The binder covers a mostly helical surface of a DUF2218 domain-containing protein from Mycobacteriales. Along the main helical stretch, acidic side chains and arginines are interspersed with valines, and a pair of glycines leaves a shallow patch of exposed backbone.

Target sequence: MAEHVYPVASLAVVSTDRPHRYGKQLVGHLGRRHGGEWDAETGAGWIDLANGRATVAAEGEALRLRVAAESDEELVRLEDVVGGHLVRFGERDELSVAWERDSASR

The binder is a nanobody, with this starting sequence: EVQLVESGGGLVQPGGSLTLSCAASGFTFSIWSMAWYRQAPGKKRELVAYITFNGRTIYMDSVKGRFTISRDNAKNSVYLQMNSLRAEDTAVYYCAKIGGLLDRSGTSDVDYWGQGTLVTVSS

Predicted structure:
Amino acid sequence: MAEHVYPVASLAVVSTDRPHRYGKQLVGHLGRRHGGEWDAETGAGWIDLANGRATVAAEGEALRLRVAAESDEELVRLEDVVGGHLVRFGERDELSVAWERDSASR
Amino acid sequence: EVQLVESGGGLVQPGGSLTLSCAASGFTFSIWSMAWYRQAPGKKRELVAYITFNGRTIYMDSVKGRFTISRDNAKNSVYLQMNSLRAEDTAVYYCAKIGGLLDRSGTSDVDYWGQGTLVTVSS
Repeated sequence: MAEHVYPVASLAVVSTDRPHRYGKQLVGHLGRRHGGEWDAETGAGWIDLANGRATVAAEGEALRLRVAAESDEELVRLEDVVGGHLVRFGERDELSVAWERDSASR
Repeated sequence: EVQLVESGGGLVQPGGSLTLSCAASGFTFSIWSMAWYRQAPGKKRELVAYITFNGRTIYMDSVKGRFTISRDNAKNSVYLQMNSLRAEDTAVYYCAKIGGLLDRSGTSDVDYWGQGTLVTVSS
């Protein structure tokens, strides 16, 4: 069965000296409702979000985020869910999340 | 303790305007998303407008172009400017603090509700 392809997506790269810590925390928290998995060996994970899906990857001193959704409106909501939780987790680190559209949306 | 206090509701003629305000306290306002919902008699409470912690906005179709949600992090406040009001906009309007995952309905992820402010649009 082919994976569902969401028509719109966004990317963000979040600078942090603790990308594995935040990646694990984000996937563990948001993955409780609809599923998610963090692979500590690769430093990558995924989260199912009812109306969309996120992928999370720690690379160097950055946490790479991608969210994908069925519509532009749902995409904004999922960006807010994923980015908002990360900002709140990293409040003391003053994490900043800026989203931009993924031109290779799937 | 989280508090959301709405104000600005009232009676207005069709085509008129109102500005609703919501003063928030008890949490770090600037990193939380906020929304306005409304509930007309006998109907479900529905999302009207949503503003992310970083200022992006979503509106229900029937209010697009007429309503504007905004926030002022320095005043811990969220606003709803309502223009070109119609009879069908009559409802109690609720300020909401958004805390969790949004379902398709949007109401299951509201952390706290305000007490509501009544808007009546009548000839």

Both chains are numbered sequentially, without an antibody numbering scheme. Every structure and shift in binding described here is a computational prediction rather than an observation.

At the start, the binder's Ile31 and Trp32, in CDR1, lie against target Arg88. Ser33 and the CDR2 residues Tyr50 and Thr52 surround target Asp80, while Phe53 covers target Gly83, Gly84 and Val87. Arg56 and Ile58 meet the helix near target Val76, and Leu101 in CDR3 reaches target Leu30. Each mutant is made from the best design so far, called the template, and compared with it.

## Mutant 1: position 56

Tryptophan in place of Arg56 is predicted to diminish binding sharply. The arginine lies against target Val76 and forms a salt bridge with target Glu79. An indole ring is bulky and cannot supply that charge, which may explain why the model finds no reliable placement for this binder.

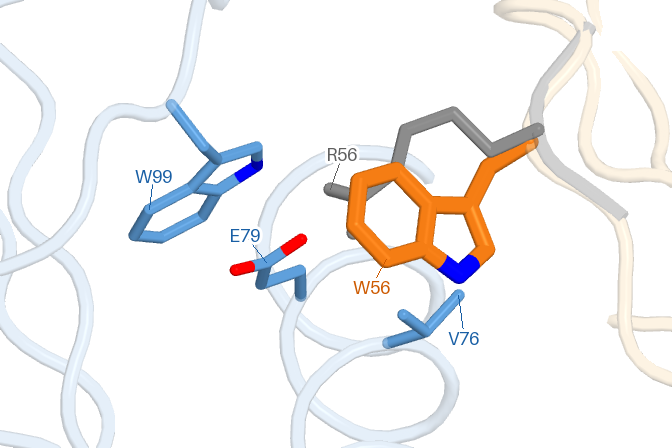
Tryptophan (orange) in place of Arg56 (gray), with the mutant overlaid on the template's pose near target Val76, Glu79 and Trp99 (blue). Dashes in these pictures mark polar contacts in a single prediction; the text goes by what most predictions agree on, which may be fewer bonds.

## Mutant 2: positions 32 and 59

With glutamine in place of Trp32 and lysine in place of Tyr59, predicted affinity is lower. Trp32 rests against target Arg88, a natural partner for an aromatic ring, whereas glutamine only grazes it. Position 59 in CDR2 hardly reaches target Glu73 either way, so the lost ring is the likelier cause, though the changes are not separated.

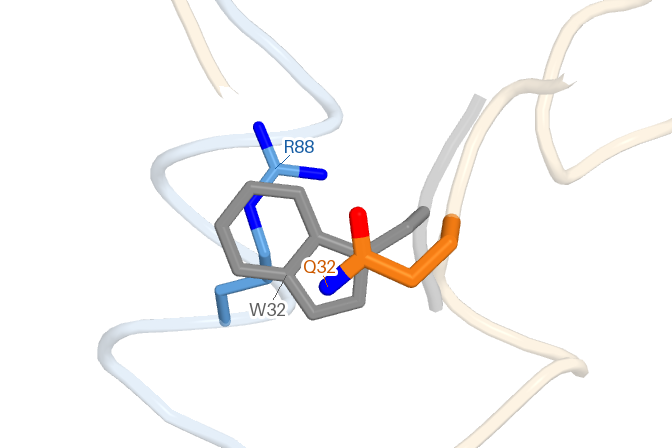
Glutamine in place of Trp32, beside target Arg88.

## Mutant 3: position 101

Glutamine in place of Leu101 is predicted to boost binding. It keeps the contact with target Leu30 and adds one with target Arg33, while binder Ser108 gains a hydrogen bond to target Arg77. In this arrangement of CDR3, a polar tip plausibly suits the neighboring arginine. This mutant becomes the template.

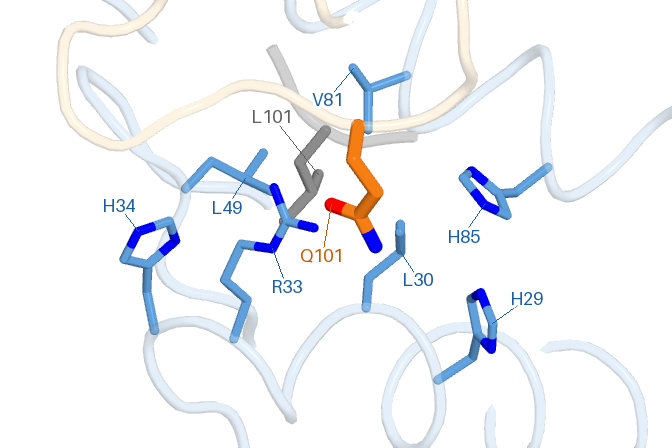
Glutamine in place of Leu101, among target residues including Leu30, Arg33 and His34.

## Mutant 4: positions 101 and 103

Leucine back in place of Gln101, with asparagine in place of Asp103, scores below the template. Leucine now only brushes target Leu30 and Arg33, and position 103 stays peripheral. CDR3 loses the Ser108 hydrogen bond to target Arg77 and the Asp109 salt bridge to target Arg33. Elsewhere, target Glu73 gains a salt bridge from binder Lys64 but also faces the like charge of binder Asp61.

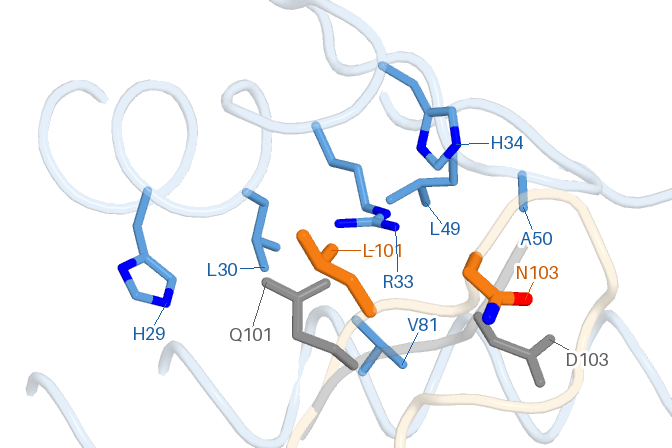
Leucine in place of Gln101 and asparagine in place of Asp103, near target Leu30, Arg33, His34 and Ala50.

## Mutant 5: positions 58 and 108

A binder with tyrosine in place of Ile58 and alanine in place of Ser108 is far less likely to bind, by the model. Ile58 fits against target Glu73, Val76 and Arg77, where a tyrosine may be too large, and alanine lacks the hydroxyl that bonds to that arginine. No dependable pose emerges to show which matters more.

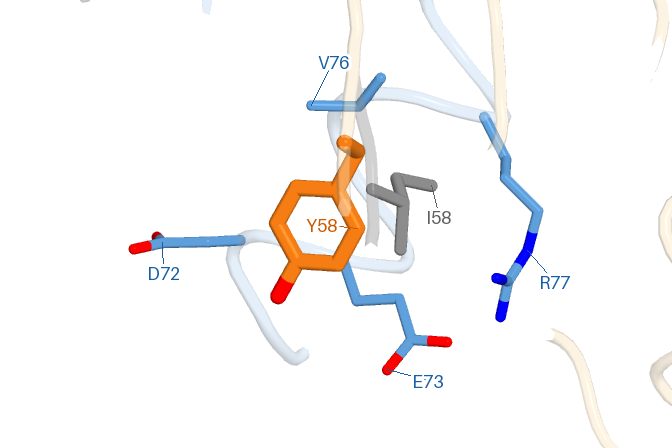
Tyrosine in place of Ile58, by target Asp72, Glu73, Val76 and Arg77.

## Mutant 6: position 104

Leucine in place of Arg104 lowers predicted affinity. The arginine scarcely meets the target, whereas leucine settles against target Arg77, Leu78 and Val81, with a backbone hydrogen bond to Arg77. However, binder Ser108 and Asp109 lose their links to target Arg77 and Arg33. The rearrangement of CDR3 seems to cost more than the new packing returns.

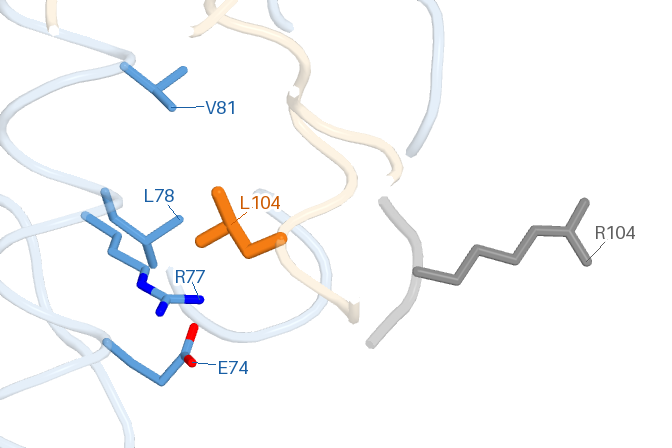
Leucine in place of Arg104, with the template overlaid on the new pose near target Glu74, Arg77, Leu78 and Val81.

## Mutant 7: positions 31 and 33

Leucine in place of Ile31 and asparagine in place of Ser33 together score far below the template. Ile31 contacts target Val87 and Arg88, and Ser33 hydrogen bonds to target Asp80. The changes look mild, yet the mutant cannot be placed with confidence, suggesting little room for a different shape at one or both positions.

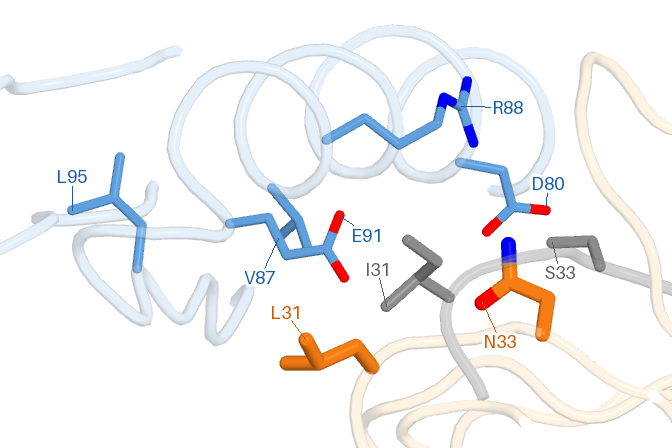
Leucine in place of Ile31 and asparagine in place of Ser33, near target Asp80, Val87, Arg88 and Glu91.

## Mutant 8: positions 54 and 103

With glutamine in place of Asn54 and asparagine in place of Asp103, predicted affinity is higher. Asn54 in CDR2 only just reaches target Val97, while glutamine, a methylene longer, hydrogen bonds to that loop residue's backbone. Position 103 still skims target Arg33 and Ala50. The new bond is a plausible explanation, although it is not tested alone. Both changes enter the template.

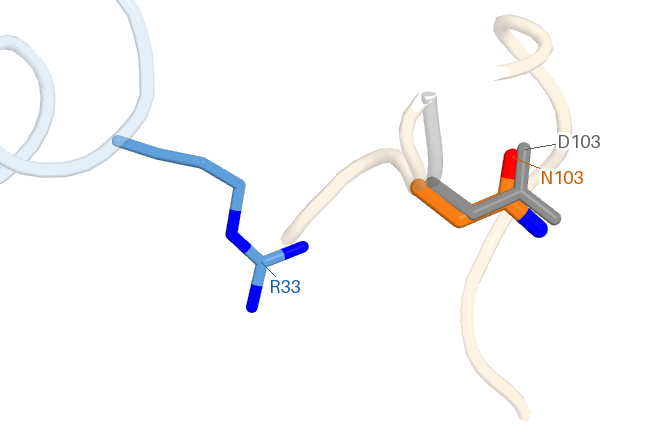
Asparagine in place of Asp103, beside target Arg33.

## Mutant 9: positions 58 and 101

Tyrosine in place of Ile58, with phenylalanine in place of Gln101, is predicted to diminish binding greatly. Tyrosine keeps target Glu73 but loses Val76 and Arg77. Phenylalanine trades target Arg33 for Leu49 and Val81, while binder Leu102 loses its hold on target Arg33 and Val81. The backbone bond from binder Ser105 to target Asn51 also goes. Either ring could be disrupting the fit.

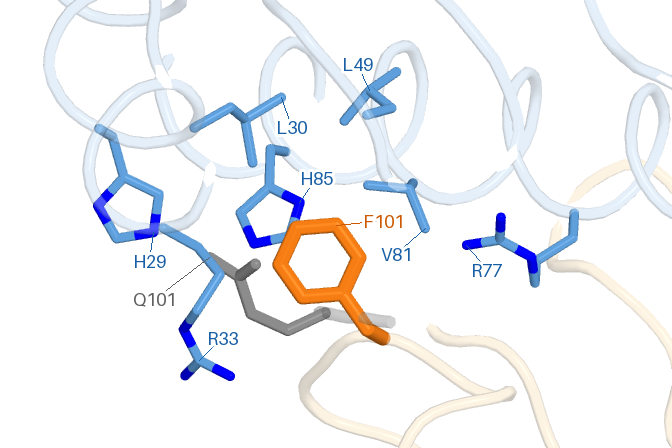
Phenylalanine in place of Gln101, among target residues including Arg33, Leu49 and Val81.

## Mutant 10: position 30

Arginine in place of Ser30 leaves predicted affinity about the same. This CDR1 serine has no lasting contact, and arginine adds a salt bridge to target Glu91, while binder Ser105 loses its backbone bond to target Asn51. The two effects may cancel, or the bridge may be too exposed to water to count for much. The template keeps serine.

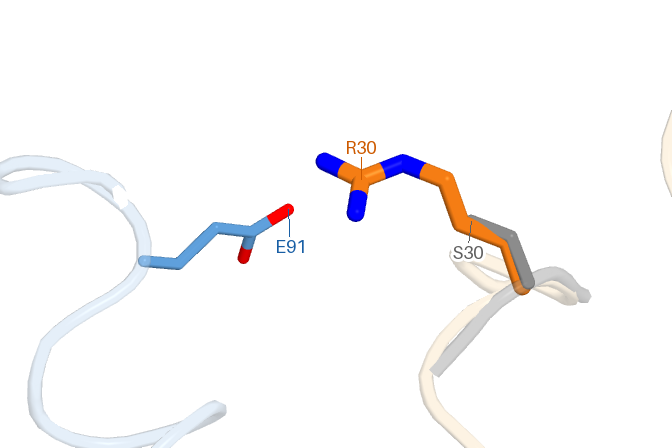
Arginine in place of Ser30, beside target Glu91.

## Mutant 11: positions 52 and 109

Arginine in place of Thr52 and tyrosine in place of Asp109 make binding far less likely, by the model. Thr52 sits against target Asp80, so a positive charge might seem attractive, but arginine may be too long for the space. Tyrosine also removes the charge that pairs with target Arg33. The resulting pose is too uncertain to assign blame.

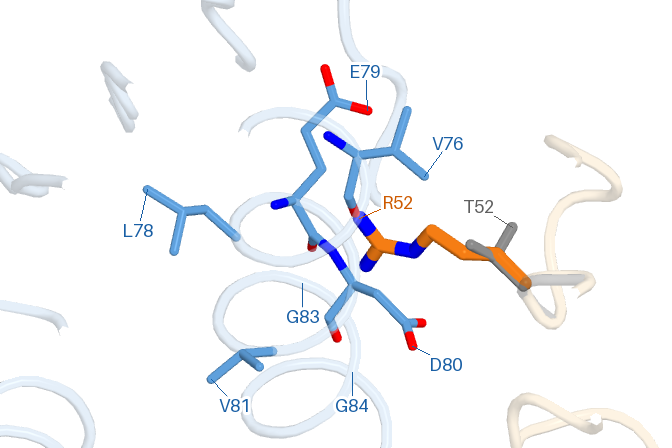
Arginine in place of Thr52, with the mutant overlaid on the template's pose around target Glu79, Asp80 and Gly83.

## Mutant 12: positions 52 and 58

With valine in place of both Thr52 and Ile58, the mutant scores far below the template. Val52 still meets target Asp80 but offers it no hydroxyl, and the shorter Val58 loses target Arg77. Binder Phe53 slips off target Gly83 and binder Ser105 releases target Asn51, although Leu102 gains target Leu49. The fit of CDR2 appears sensitive even to small differences.

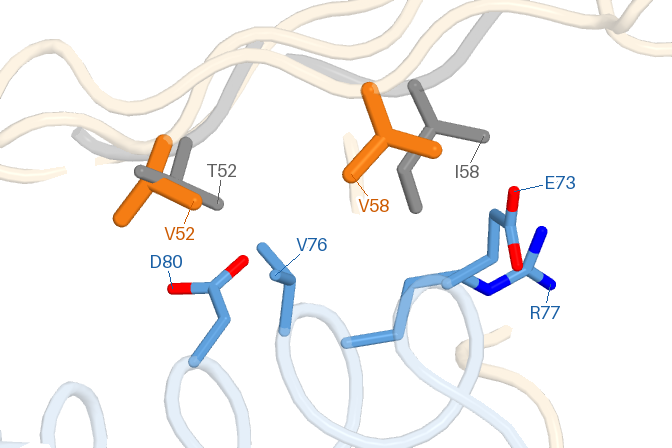
Valine in place of Thr52 and of Ile58, facing target Glu73, Val76, Arg77 and Asp80.

## Mutant 13: positions 53 and 109

Glutamine in place of Phe53 and tyrosine in place of Asp109 give much lower predicted affinity. The phenyl ring lies over target Gly83, Gly84 and Val87, where the glycines let it approach the helix closely, but glutamine makes only glancing contact. Tyr109 gives up the salt bridge to target Arg33 and finds no stable partner. Both losses may contribute.

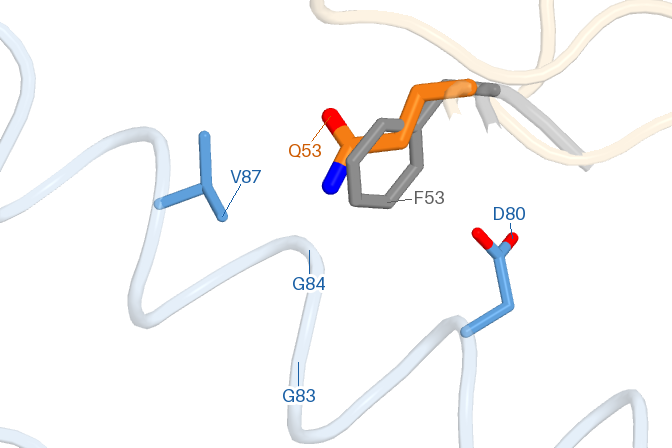
Glutamine in place of Phe53, over target Asp80, Gly83, Gly84 and Val87.

## Mutant 14: positions 99 and 101

Tyrosine in place of Gly99, with leucine in place of Gln101, is predicted to boost binding. Where glycine had no persistent contact, Tyr99 makes a backbone hydrogen bond to target Arg88. Position 101 moves from target Arg33 to Arg77, packing there and making a backbone hydrogen bond.

Binder Thr28 also gains a hydrogen bond to target Glu91, Leu102 meets target His34, and Arg104 pairs with target Glu73, while backbone bonds to target Arg33 and Asn51 go. CDR3 appears to have reseated, which could explain why leucine now works where glutamine was preferred. Both changes are carried forward, and the credit belongs to the pair.

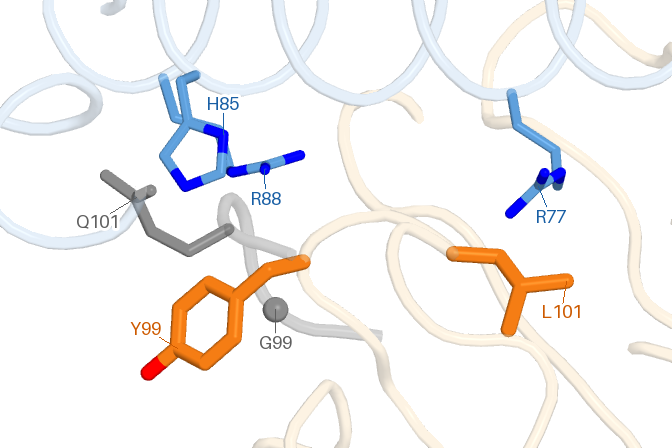
Tyrosine in place of Gly99 and leucine in place of Gln101, with the preceding template overlaid on the new pose near target Arg77, His85 and Arg88.

## Mutant 15: positions 32 and 99

With glutamate in place of Trp32 and phenylalanine in place of Tyr99, the nanobody is far less likely to bind, by the model. Both original residues engage target Arg88. Glutamate offers a complementary charge but removes a broad packing surface, and phenylalanine drops a hydroxyl. Without a trustworthy pose, their roles remain unresolved.

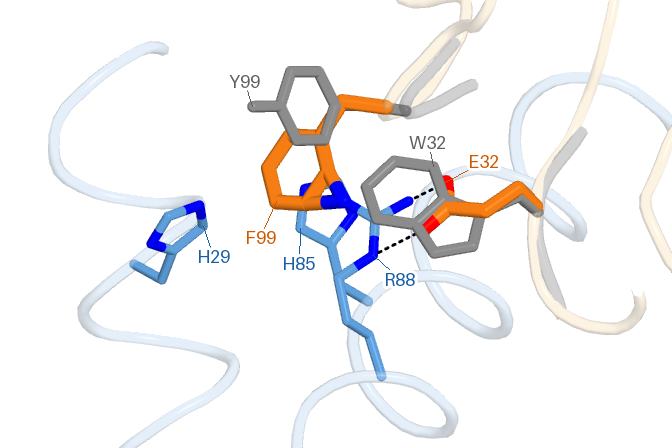
Glutamate in place of Trp32 and phenylalanine in place of Tyr99, near target His29, His85 and Arg88.

## Mutant 16: position 104

Proline in place of Arg104 scores about level with the template. It preserves the packing against target Arg77 but loses the salt bridge to target Glu73, and binder Leu102 leaves target His34. Those contacts may be dispensable, or a stiffer loop may compensate. Arginine stays in the template.

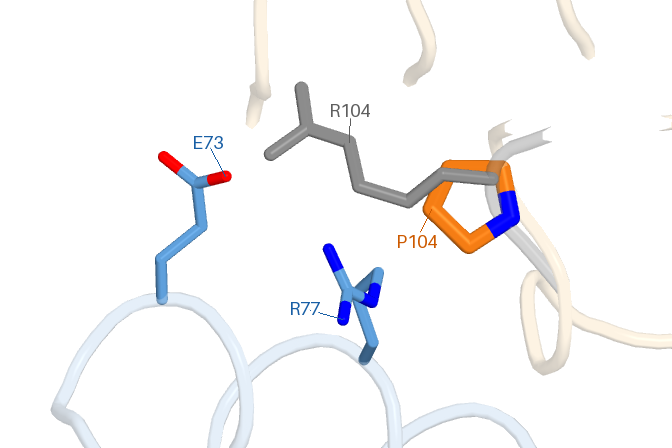
Proline in place of Arg104, beside target Glu73 and Arg77.

## Mutant 17: positions 53 and 102

Arginine in place of Phe53 and threonine in place of Leu102 are predicted to diminish binding. Arginine retains target Gly84 but loses Gly83, Val87 and a backbone hydrogen bond to Asp80. Threonine keeps target His34, Val81 and the backbone bond to Arg77, but falls short of Leu49. Thinner hydrophobic packing at either site could account for the result.

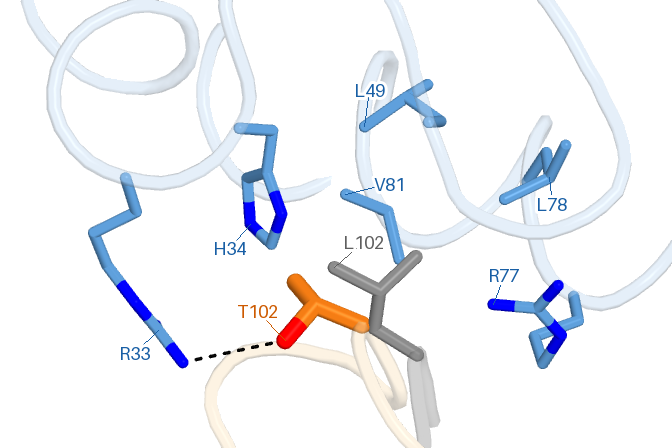
Threonine in place of Leu102, among target residues including His34, Leu49, Arg77 and Val81.

## Mutant 18: positions 56 and 101

With isoleucine in place of Arg56 and aspartate in place of Leu101, predicted affinity is far lower. Isoleucine still touches target Val76 but cannot pair with Glu79. Aspartate leaves target Arg77 for a salt bridge and backbone bond with Arg33, and binder Arg104 loses target Glu73. The new polar contacts, including one from Tyr99 to target His29, evidently do not compensate.

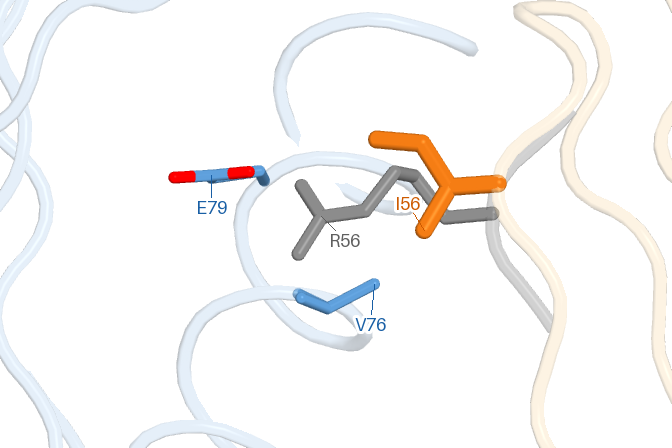
Isoleucine in place of Arg56, beside target Val76 and Glu79.

## Mutant 19: positions 58 and 101

Tyrosine in place of Ile58, with phenylalanine in place of Leu101, scores far below the template. Phenylalanine preserves leucine's contacts with target Arg77, though binder Leu102 loses target His34. Tyrosine again holds only target Glu73, giving up Val76 and Arg77. Suspicion falls on position 58, although it is never changed alone.

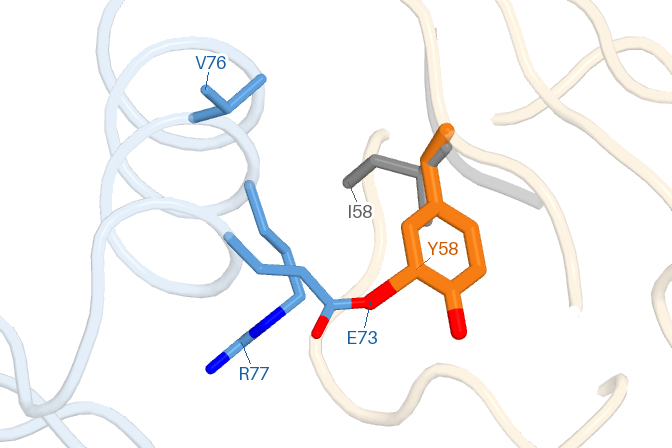
Tyrosine in place of Ile58, facing target Glu73, Val76 and Arg77.

## What the target wants

The best design is mutant 14, with predicted affinity far higher than at the start. It carries glutamine in place of Asn54, tyrosine in place of Gly99 and asparagine in place of Asp103, with position 101 back at its original leucine.

Final sequence: EVQLVESGGGLVQPGGSLTLSCAASGFTFSIWSMAWYRQAPGKKRELVAYITFQGRTIYMDSVKGRFTISRDNAKNSVYLQMNSLRAEDTAVYYCAKIYGLLNRSGTSDVDYWGQGTLVTVSS

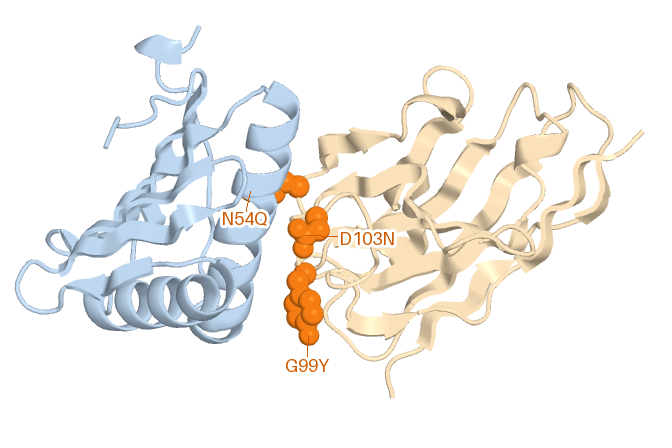
The final complex, with the target pale blue, the binder pale orange and the side chains that differ from the start as orange spheres.

The predictions favor preserving the close fit of CDR1 and CDR2 along the helix. Target Asp80 is best served by the hydroxyl-bearing Ser33, Tyr50 and Thr52, and the glycine patch by the flat ring of Phe53. Around target Val87 and Arg88, the preference is for branched Ile31 and aromatic Trp32. Near target Val76, it is for isoleucine at 58 and a long, positive arginine at 56 that reaches target Glu79. Of these binder residues, only Arg56 is changed alone and Tyr50 is never varied, so most of this rests on contacts and paired changes.

Around that core, the model favors a glutamine at 54 long enough to reach the backbone of target Val97. In CDR3 it favors Tyr99 together with Leu101, engaging target Arg88 and Arg77, and a hydrophobic Leu102 against target His34, Leu49 and Val81. The choice at 101 appears to depend on the rest of the loop.

The predictions argue against resizing side chains in the core or exchanging its aromatic rings for polar groups. They also give little reason to pursue peripheral salt bridges, since adding one at binder position 30 or removing one at 104 leaves modelled binding about the same. A new contact has to be weighed against the contacts it displaces.